# Designing an antibody Fv against ThiS

The target is the bacterial sulfur carrier protein ThiS: MTLTINGEKKSFEKTSLNIRNLLELLDLPLDHIAVELNRSIIPKSQFAETPLADEDVIEIVRFVGGGKSSPSGQLII

The starting Fv, numbered sequentially along each chain: VH: QVQLQQSGAELAKPGASVNLSCKASGYTFTDNAIHWVKQRPGQGLEWIGYIYPEFGMASYNQQFKDKATLTADKSSSTAYMQLSRLTYEDSSVYYCARDTNLDGNGGYGMDVWGTGTTVTVSS VL: DVLMTQIPLSLPVSLGDQASISCRSSQNLVNGRGQVGLEWYLQKPGQSPKLLIYKISNRFSGVPDRFSGSGSGTDFTLKISRVEAEDLGVYYCFQGLRWPYTFGSGTKLEIK

A model of the two together, with the target as the first chain:
């Protein structure tokens, strides 16, 4: 399965992944994580039940507590 | 009425930076992504990137990663684009546009556009 | 990147003519989920672009029914059944499916 994650193509041997599985493979904590899948924000409560498909476009951002706007650019995993 | 109000024209020298603003009104600012689009004089449209204001989540066309920085201020309902290290090639009109799920089933479109900000880079 | 090629670059018409604008993508614009990400925009002289069509064929709210979109895979068409003066300007196709998102080169609809 090939995904685009934060603007970069990445290939995975596994053909069955969900968002939670992906975050675990990337060694990312679930706290303070926002995920966008194909132009749509996915709530954390749906990570484990949201399957990934080949050619999916995913943005993952880690936000720091407080939730305030930041002048940060693109976040790289 | 949903509106995106863009800041006024910018005149800058090569090597400078400018900060363009896009103020949203008439909807909940954090519900939608904001695209940024470049148009050189007499030329077509180029997609720069977009920002999701809820989390400050910005995504860029790779050719603009070292040029543009997208931010959002939730308290003022304003999206910003900073253009850095300006060159004559950065002289353009820059648009912001709201991204909307028009059918609730992945039917996205840029349904509201700002009026554009002209940036002129001149020595 | 997905290259979006529009034909023609310029389309001179008389008012009341049918117009047809082609957009071809270098990659399939249907993903493994069956999602499609093809949109059409009109930019009138001196104005911002405006959304006409999303999801290949869905008219945006307020767009007259003389506009229709069609196509599949890599070949897409915008048709205007009877051109009116308010339809003049530059038409862009846009794909929002493959990274990075890209616009077509544009087709200028103008009076003969």
């Amino acid at each position: 399965m090939t995904l685009t994650i934060n603007g970069e193509k990445k290939s995975f041997e596994k053909t069955s992944l969900n968002i939670r599985n992906l975050l675990e493979l990337l060694d990312l904590p679930l706290d303070h994580i926002a995920v966008e899948l194909n132009r749509s924000i996915i709530p954390k409560s749906q990570f484990a039940e949201t399957p990934l498909a080949d050619e999916d476009v995913i943005e993952i951002v880690r936000f720091v507590g407080g939730g305030k706007s930041s002048p940060s650019g693109q976040l790289i995993i | 009425q949903v509106q995106l109000q863009q800041s006024g024209a910018e005149l800058a020298k090569p090597g400078a930076s400018v900060n363009l603003s896009c103020k949203a009104s008439g909807y909940t600012f954090t519900d939608n992504a904001i695209h940024w689009v470049k148009q050189r004089p007499g030329q077509g449209l180029e997609w720069i990137g977009y920002i999701y204001p809820e989390f400050g989540m910005a995504s860029y066309n790779q050719q603009f990663k070292d040029k543009a920085t997208l931010t959002a201020d939730k308290s003022s309902s304003t999206a910003y684009m900073q253009l850095s290290r300006l060159t004559y090639e950065d002289s353009s009109v820059y648009y912001c546009a709201r991204d909307t799920n028009l059918d609730g089933n992945g039917g996205y479109g840029m349904d509201v556009w700002g009026t554009g900000t002209t940036v002129t880079v001149s020595s | 990147d997905v290259l979006m090629t529009q034909i023609p670059l310029s389309l001179p018409v008389s008012l009341g003519d049918q117009a047809s604008i082609s957009c071809r993508s270098s990659q399939n614009l249907v993903n493994g989920r069956g999602q499609v990400g093809l949109e059409w925009y009109l930019q009138k002289p001196g104005q911002s672009p405006k959304l006409l069509i999303y999801k290949i064929s869905n008219r945006f709210s307020g767009v007259p029914d003389r506009f229709s979109g069609s196509g599949s895979g890599t070949d897409f068409t915008l048709k205007i059944s009877r051109v009116e003066a308010e339809d003049l300007g530059v038409y862009y196709c846009f794909q929002g499916l493959r990274w990075p998102y890209t616009f077509g080169s544009g087709t200028k609809l103008e009076i003969k």

All structures and outcomes here come from computational prediction, not from measurement.

## Step 1: heavy D99I

Problem: What does heavy D99I, in CDR-H3, do to the starting design?

Solution: Computed binding goes down sharply. The aspartate forms a salt bridge with target R39, which isoleucine cannot make. The variant has no reliable docked position, suggesting that this charge pair anchors the complex.

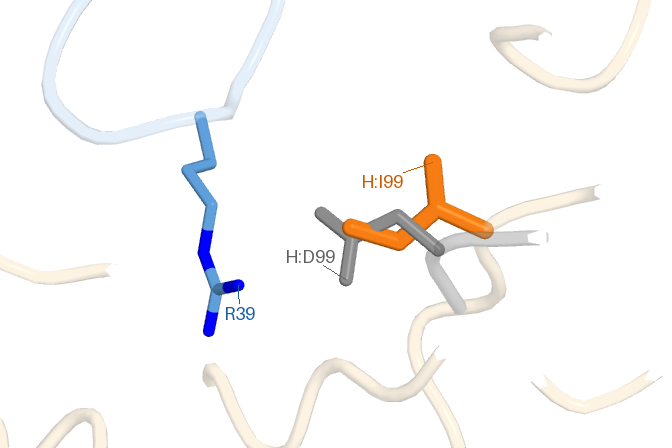
Heavy D99I beside target R39, with the old side chain gray, the new one orange and target residues blue. Dashes in these pictures mark polar contacts in a single prediction; some don't hold up in repeat predictions, and the text doesn't count them.

## Step 2: heavy Y50D

Problem: How does heavy Y50D, in CDR-H2, compare?

Solution: The score is essentially unchanged, so the start remains the running best. Tyrosine lies against target E36 and hydrogen-bonds to it, whereas aspartate brings a like charge close. Heavy S59 also loses its hydrogen bond to target E59. A new backbone hydrogen bond between light G32 and target D54 may compensate.

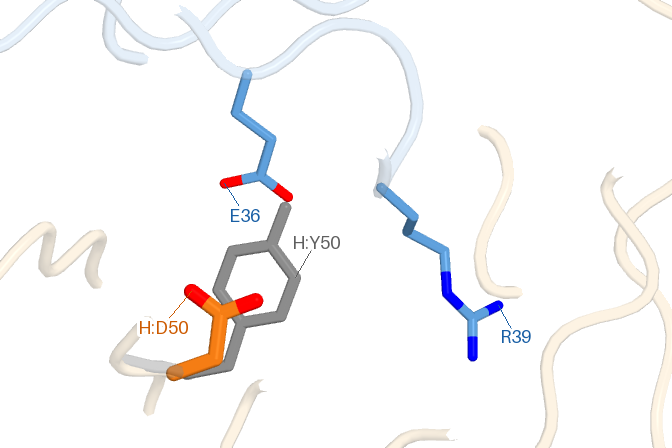
Heavy Y50D with target E36 and R39.

## Step 3: heavy M57F/D99I

Problem: What happens when CDR-H2 change M57F accompanies D99I?

Solution: The pair ranks far worse. Flexible heavy M57 rests on target A34, V35, E36, E59 and V61, but the variant cannot be placed reliably. Since D99I alone causes a large predicted loss, the effect of phenylalanine is unknown.

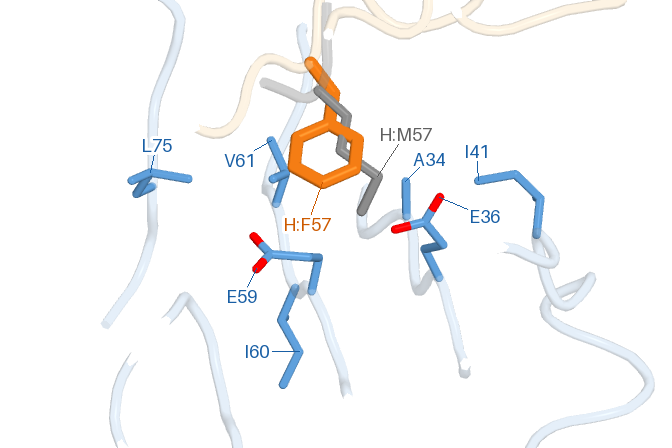
Heavy M57F among target A34, E36, I41, E59 and V61.

## Step 4: heavy G109Q

Problem: Does CDR-H3 accept heavy G109Q?

Solution: The result is a large predicted loss. Glycine only grazes target R39, and with glutamine the docking becomes uncertain. There is probably too little room for a long side chain.

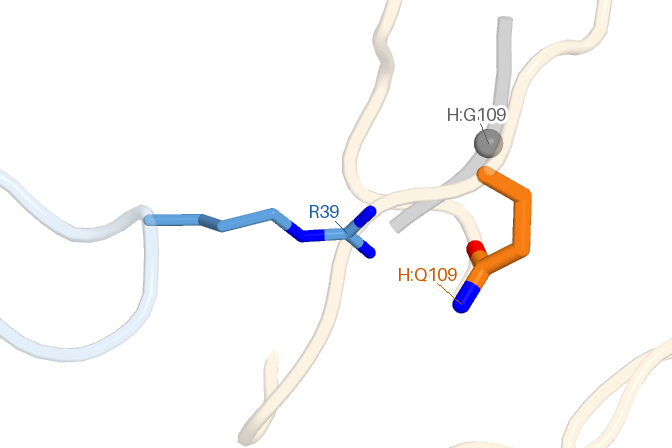
Heavy G109Q near target R39.

## Step 5: light N31F

Problem: How does light N31F, in CDR-L1, fare?

Solution: It is far inferior by the score. Asparagine sits at the edge of target N38 and E55, and the variant has no dependable binding geometry. A bulky nonpolar ring plausibly fits poorly in these polar surroundings.

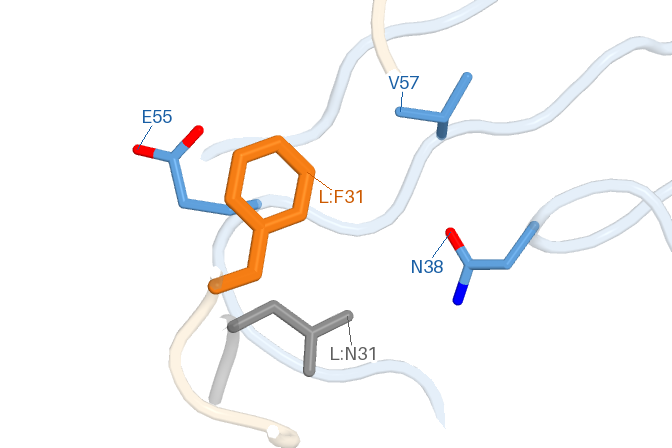
Light N31F with target N38, E55 and V57.

## Step 6: heavy Y108A

Problem: What follows from heavy Y108A, in CDR-H3?

Solution: Computed binding drops steeply. Tyrosine covers target R39 and S40 and hydrogen-bonds to the R39 backbone. Alanine has neither the ring nor the hydroxyl, which may be why no trustworthy complex emerges.

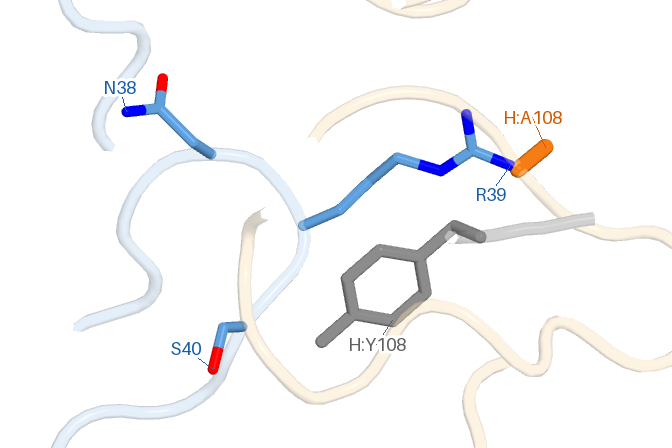
Heavy Y108A, laid onto the earlier design's pose, with target N38, R39 and S40.

## Step 7: heavy D99E

Problem: Is heavy D99E equivalent to the original?

Solution: It ranks worse, and its placement is uncertain. Glutamate keeps the charge that pairs with target R39 but is one carbon longer, so reach seems to matter as well.

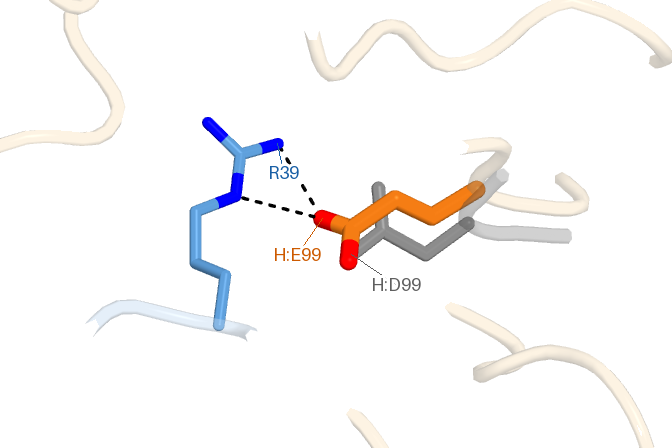
Heavy D99E beside target R39.

## Step 8: heavy A33S

Problem: What does heavy A33S, in CDR-H1, do?

Solution: Computed binding goes up, and this becomes the running best. Neither residue touches the target consistently, so direct contacts do not explain the gain. Elsewhere, heavy F55 now meets target I41, and the light G32 backbone hydrogen-bonds to target E55, hinting at an indirect adjustment of the loops.

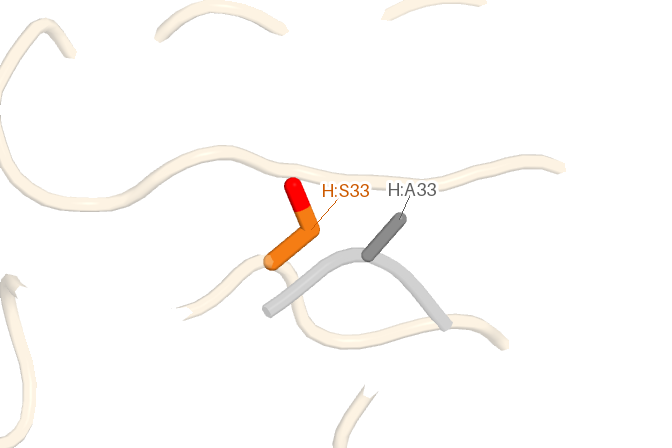
Heavy A33S, with no target residue close enough to draw.

## Step 9: light N31D

Problem: With heavy S33 in place, how does light N31D rank?

Solution: It ranks far worse. The neutral amide near target N38 and E55 becomes a negative charge close to target D56, and repulsion probably drives the shift in pose that follows. Light G32 and Q35 lose their hydrogen bonds to target E55 and N38, respectively, while heavy Y108 trades packing on target S40 for a hydrogen bond.

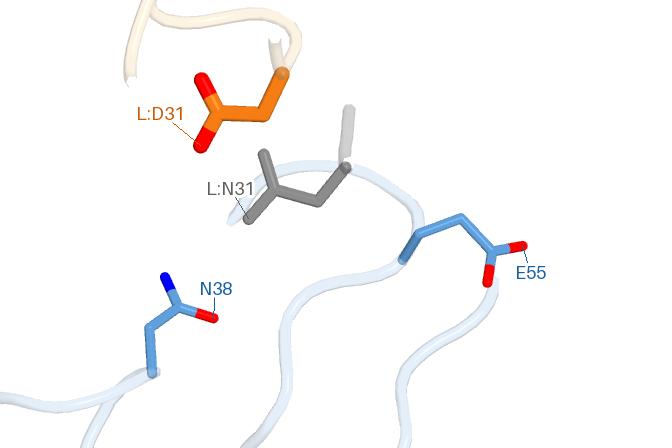
Light N31D with target N38 and E55.

## Step 10: heavy Y52M/light G96I

Problem: What comes of combining heavy Y52M, in CDR-H2, with light G96I, in CDR-L3?

Solution: Together they are far inferior by the score, with no reliable docking. Heavy Y52 leans on target I41, and light G96 skirts target R39. Losing the ring or crowding the arginine could be responsible, but neither change is tested alone.

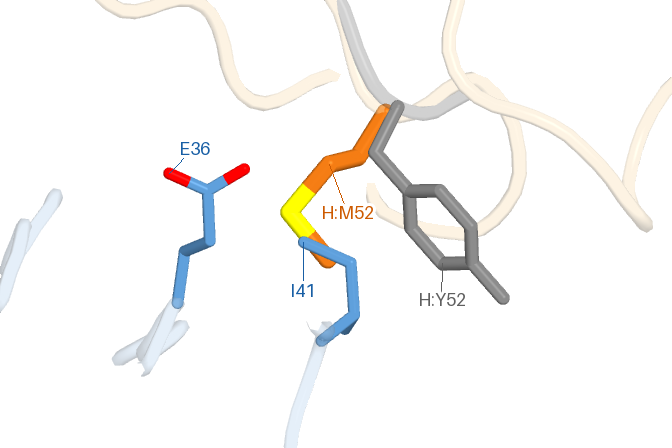
Heavy Y52M, laid onto the earlier design's pose, with target E36 and I41.

## Step 11: light W99H

Problem: What is the effect of light W99H, in CDR-L3?

Solution: It brings a predicted gain and joins the running best. Tryptophan lies on target G7, V57 and E59. Histidine keeps touching E59 and hydrogen-bonds to both target E36 and E59, so a smaller, polar ring appears to suit this acidic patch.

Heavy Y50 also reaches target I41, while heavy Y108 and light N31 gain hydrogen bonds to target S40 and N38, respectively. In exchange, heavy M57 leaves target V35 and E59, and heavy S59 loses its bond to E59.

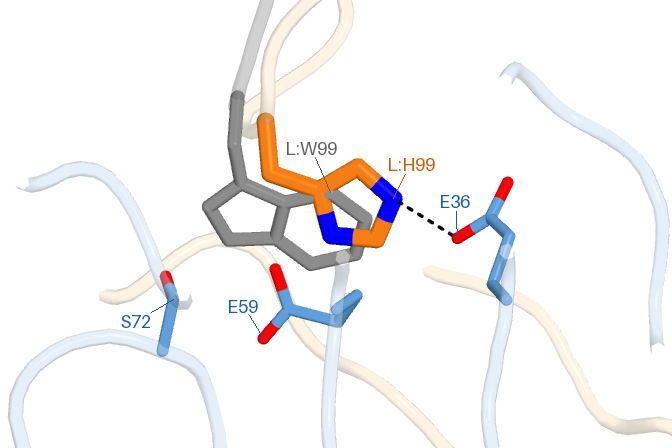
Light W99H with target E36, E59 and S72, the old binder laid onto the new pose.

## Step 12: heavy G109A

Problem: How does heavy G109A compare with the running best?

Solution: The two rank about level, and glycine stays. Alanine likewise only brushes target R39. There seems to be room for a methyl group, though not for glutamine.

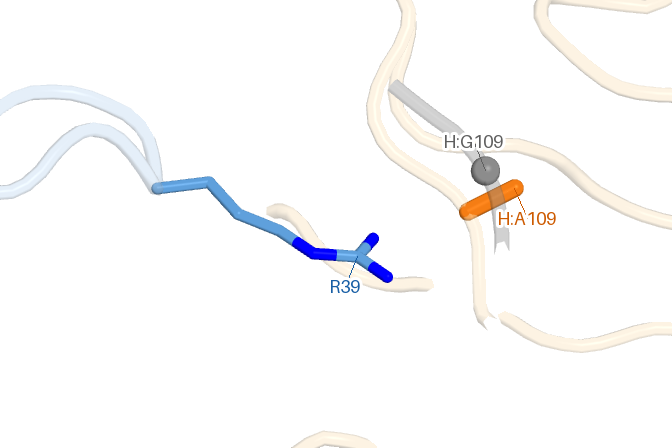
Heavy G109A near target R39.

## Step 13: heavy Y108E

Problem: What does heavy Y108E do?

Solution: Computed binding falls a long way. Tyrosine covers target R39 and S40 and hydrogen-bonds to S40; glutamate keeps no stable contact, although heavy N101 now touches R39. Despite the nearby arginine, a broad ring seems more useful here than a negative charge.

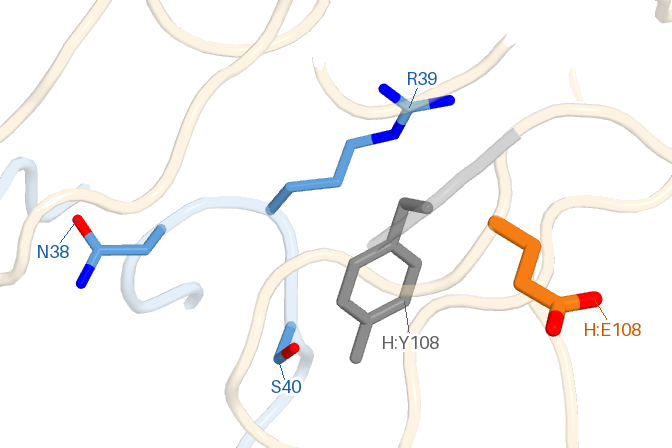
Heavy Y108E with target N38, R39 and S40.

## Step 14: heavy Y108W/light V36T

Problem: How does heavy Y108W fare together with light V36T, in CDR-L1?

Solution: The pair is superior by the score, and both changes carry forward. Tryptophan still covers target R39 and S40, without the hydrogen bond to S40. Neither valine nor threonine at light 36 holds a target contact. The larger ring may help, but the credit cannot be divided.

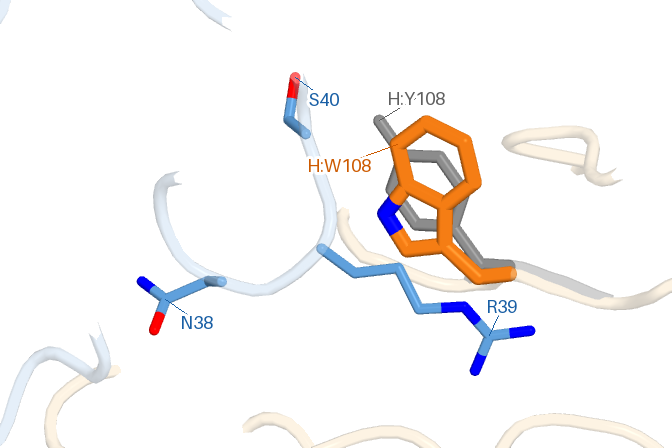
Heavy Y108W with target N38, R39 and S40.

## Step 15: heavy D99E

Problem: How does heavy D99E behave in this altered background?

Solution: It is again a predicted loss. Glutamate retains the salt bridge and also presses against target R39, but heavy F55 loses target F63 and light L97 loses target V57. The extra length may nudge the partners out of register.

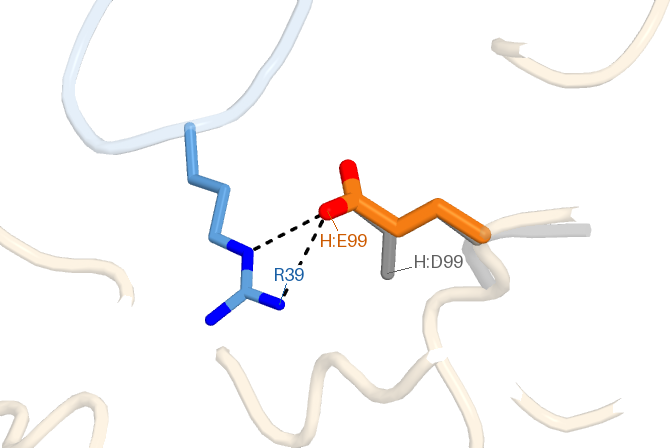
Heavy D99E facing target R39.

## Step 16: light R33N

Problem: What follows from light R33N, in CDR-L1?

Solution: Computed binding goes down. Arginine forms a salt bridge with target D56, rests on A53 and hydrogen-bonds to the P51 backbone. Asparagine keeps only a hydrogen bond to D56, suggesting that charge, length or both matter. Light N31 also switches its hydrogen bond from target N38 to the E55 backbone, and light L97 leaves target V57.

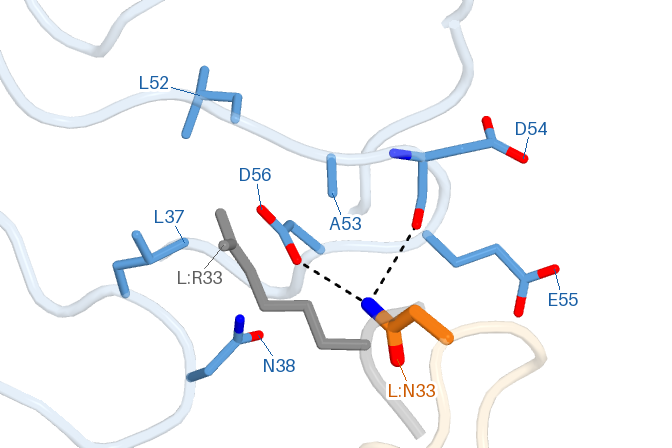
Light R33N with target A53, D54, E55 and D56.

## The final design

The best design, from step 14, carries heavy A33S/Y108W and light V36T/W99H. It ranks far better than the start, with a confidently predicted interface.

Its sequence: VH: QVQLQQSGAELAKPGASVNLSCKASGYTFTDNSIHWVKQRPGQGLEWIGYIYPEFGMASYNQQFKDKATLTADKSSSTAYMQLSRLTYEDSSVYYCARDTNLDGNGGWGMDVWGTGTTVTVSS VL: DVLMTQIPLSLPVSLGDQASISCRSSQNLVNGRGQTGLEWYLQKPGQSPKLLIYKISNRFSGVPDRFSGSGSGTDFTLKISRVEAEDLGVYYCFQGLRHPYTFGSGTKLEIK

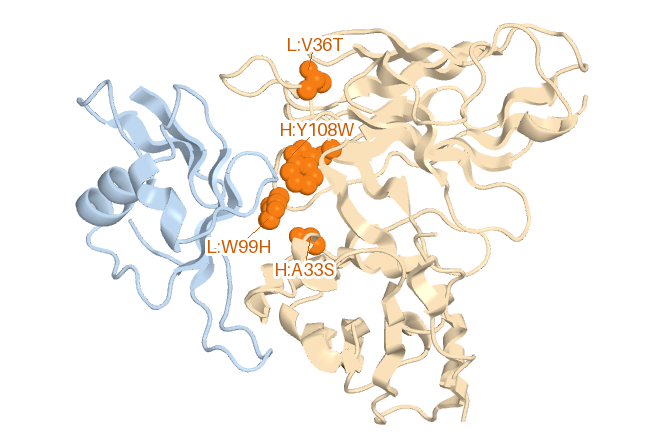
The final complex, with the target pale blue, the binder pale orange and side chains that differ from the start as orange spheres.

## What ThiS wants from a binder

The predictions favor an interface built around target R39, with salt bridges from heavy D99 and light E39, a large aromatic ring at heavy 108, and glycine or alanine at heavy 109. On the acidic surfaces, they favor histidine at light 99 for target E36 and E59, arginine at light 33 for target D56, and neutral asparagine at light 31 beside target N38. Heavy Y52, F55 and M57 cover the nonpolar patch around target I41, though their individual requirements remain unresolved. Away from the contacts, serine is preferred to alanine at heavy 33.

The predictions argue against lengthening or neutralizing heavy D99, removing the ring at heavy 108, crowding heavy 109, replacing light R33 with a short neutral residue, or placing a bulky ring or negative charge at light 31.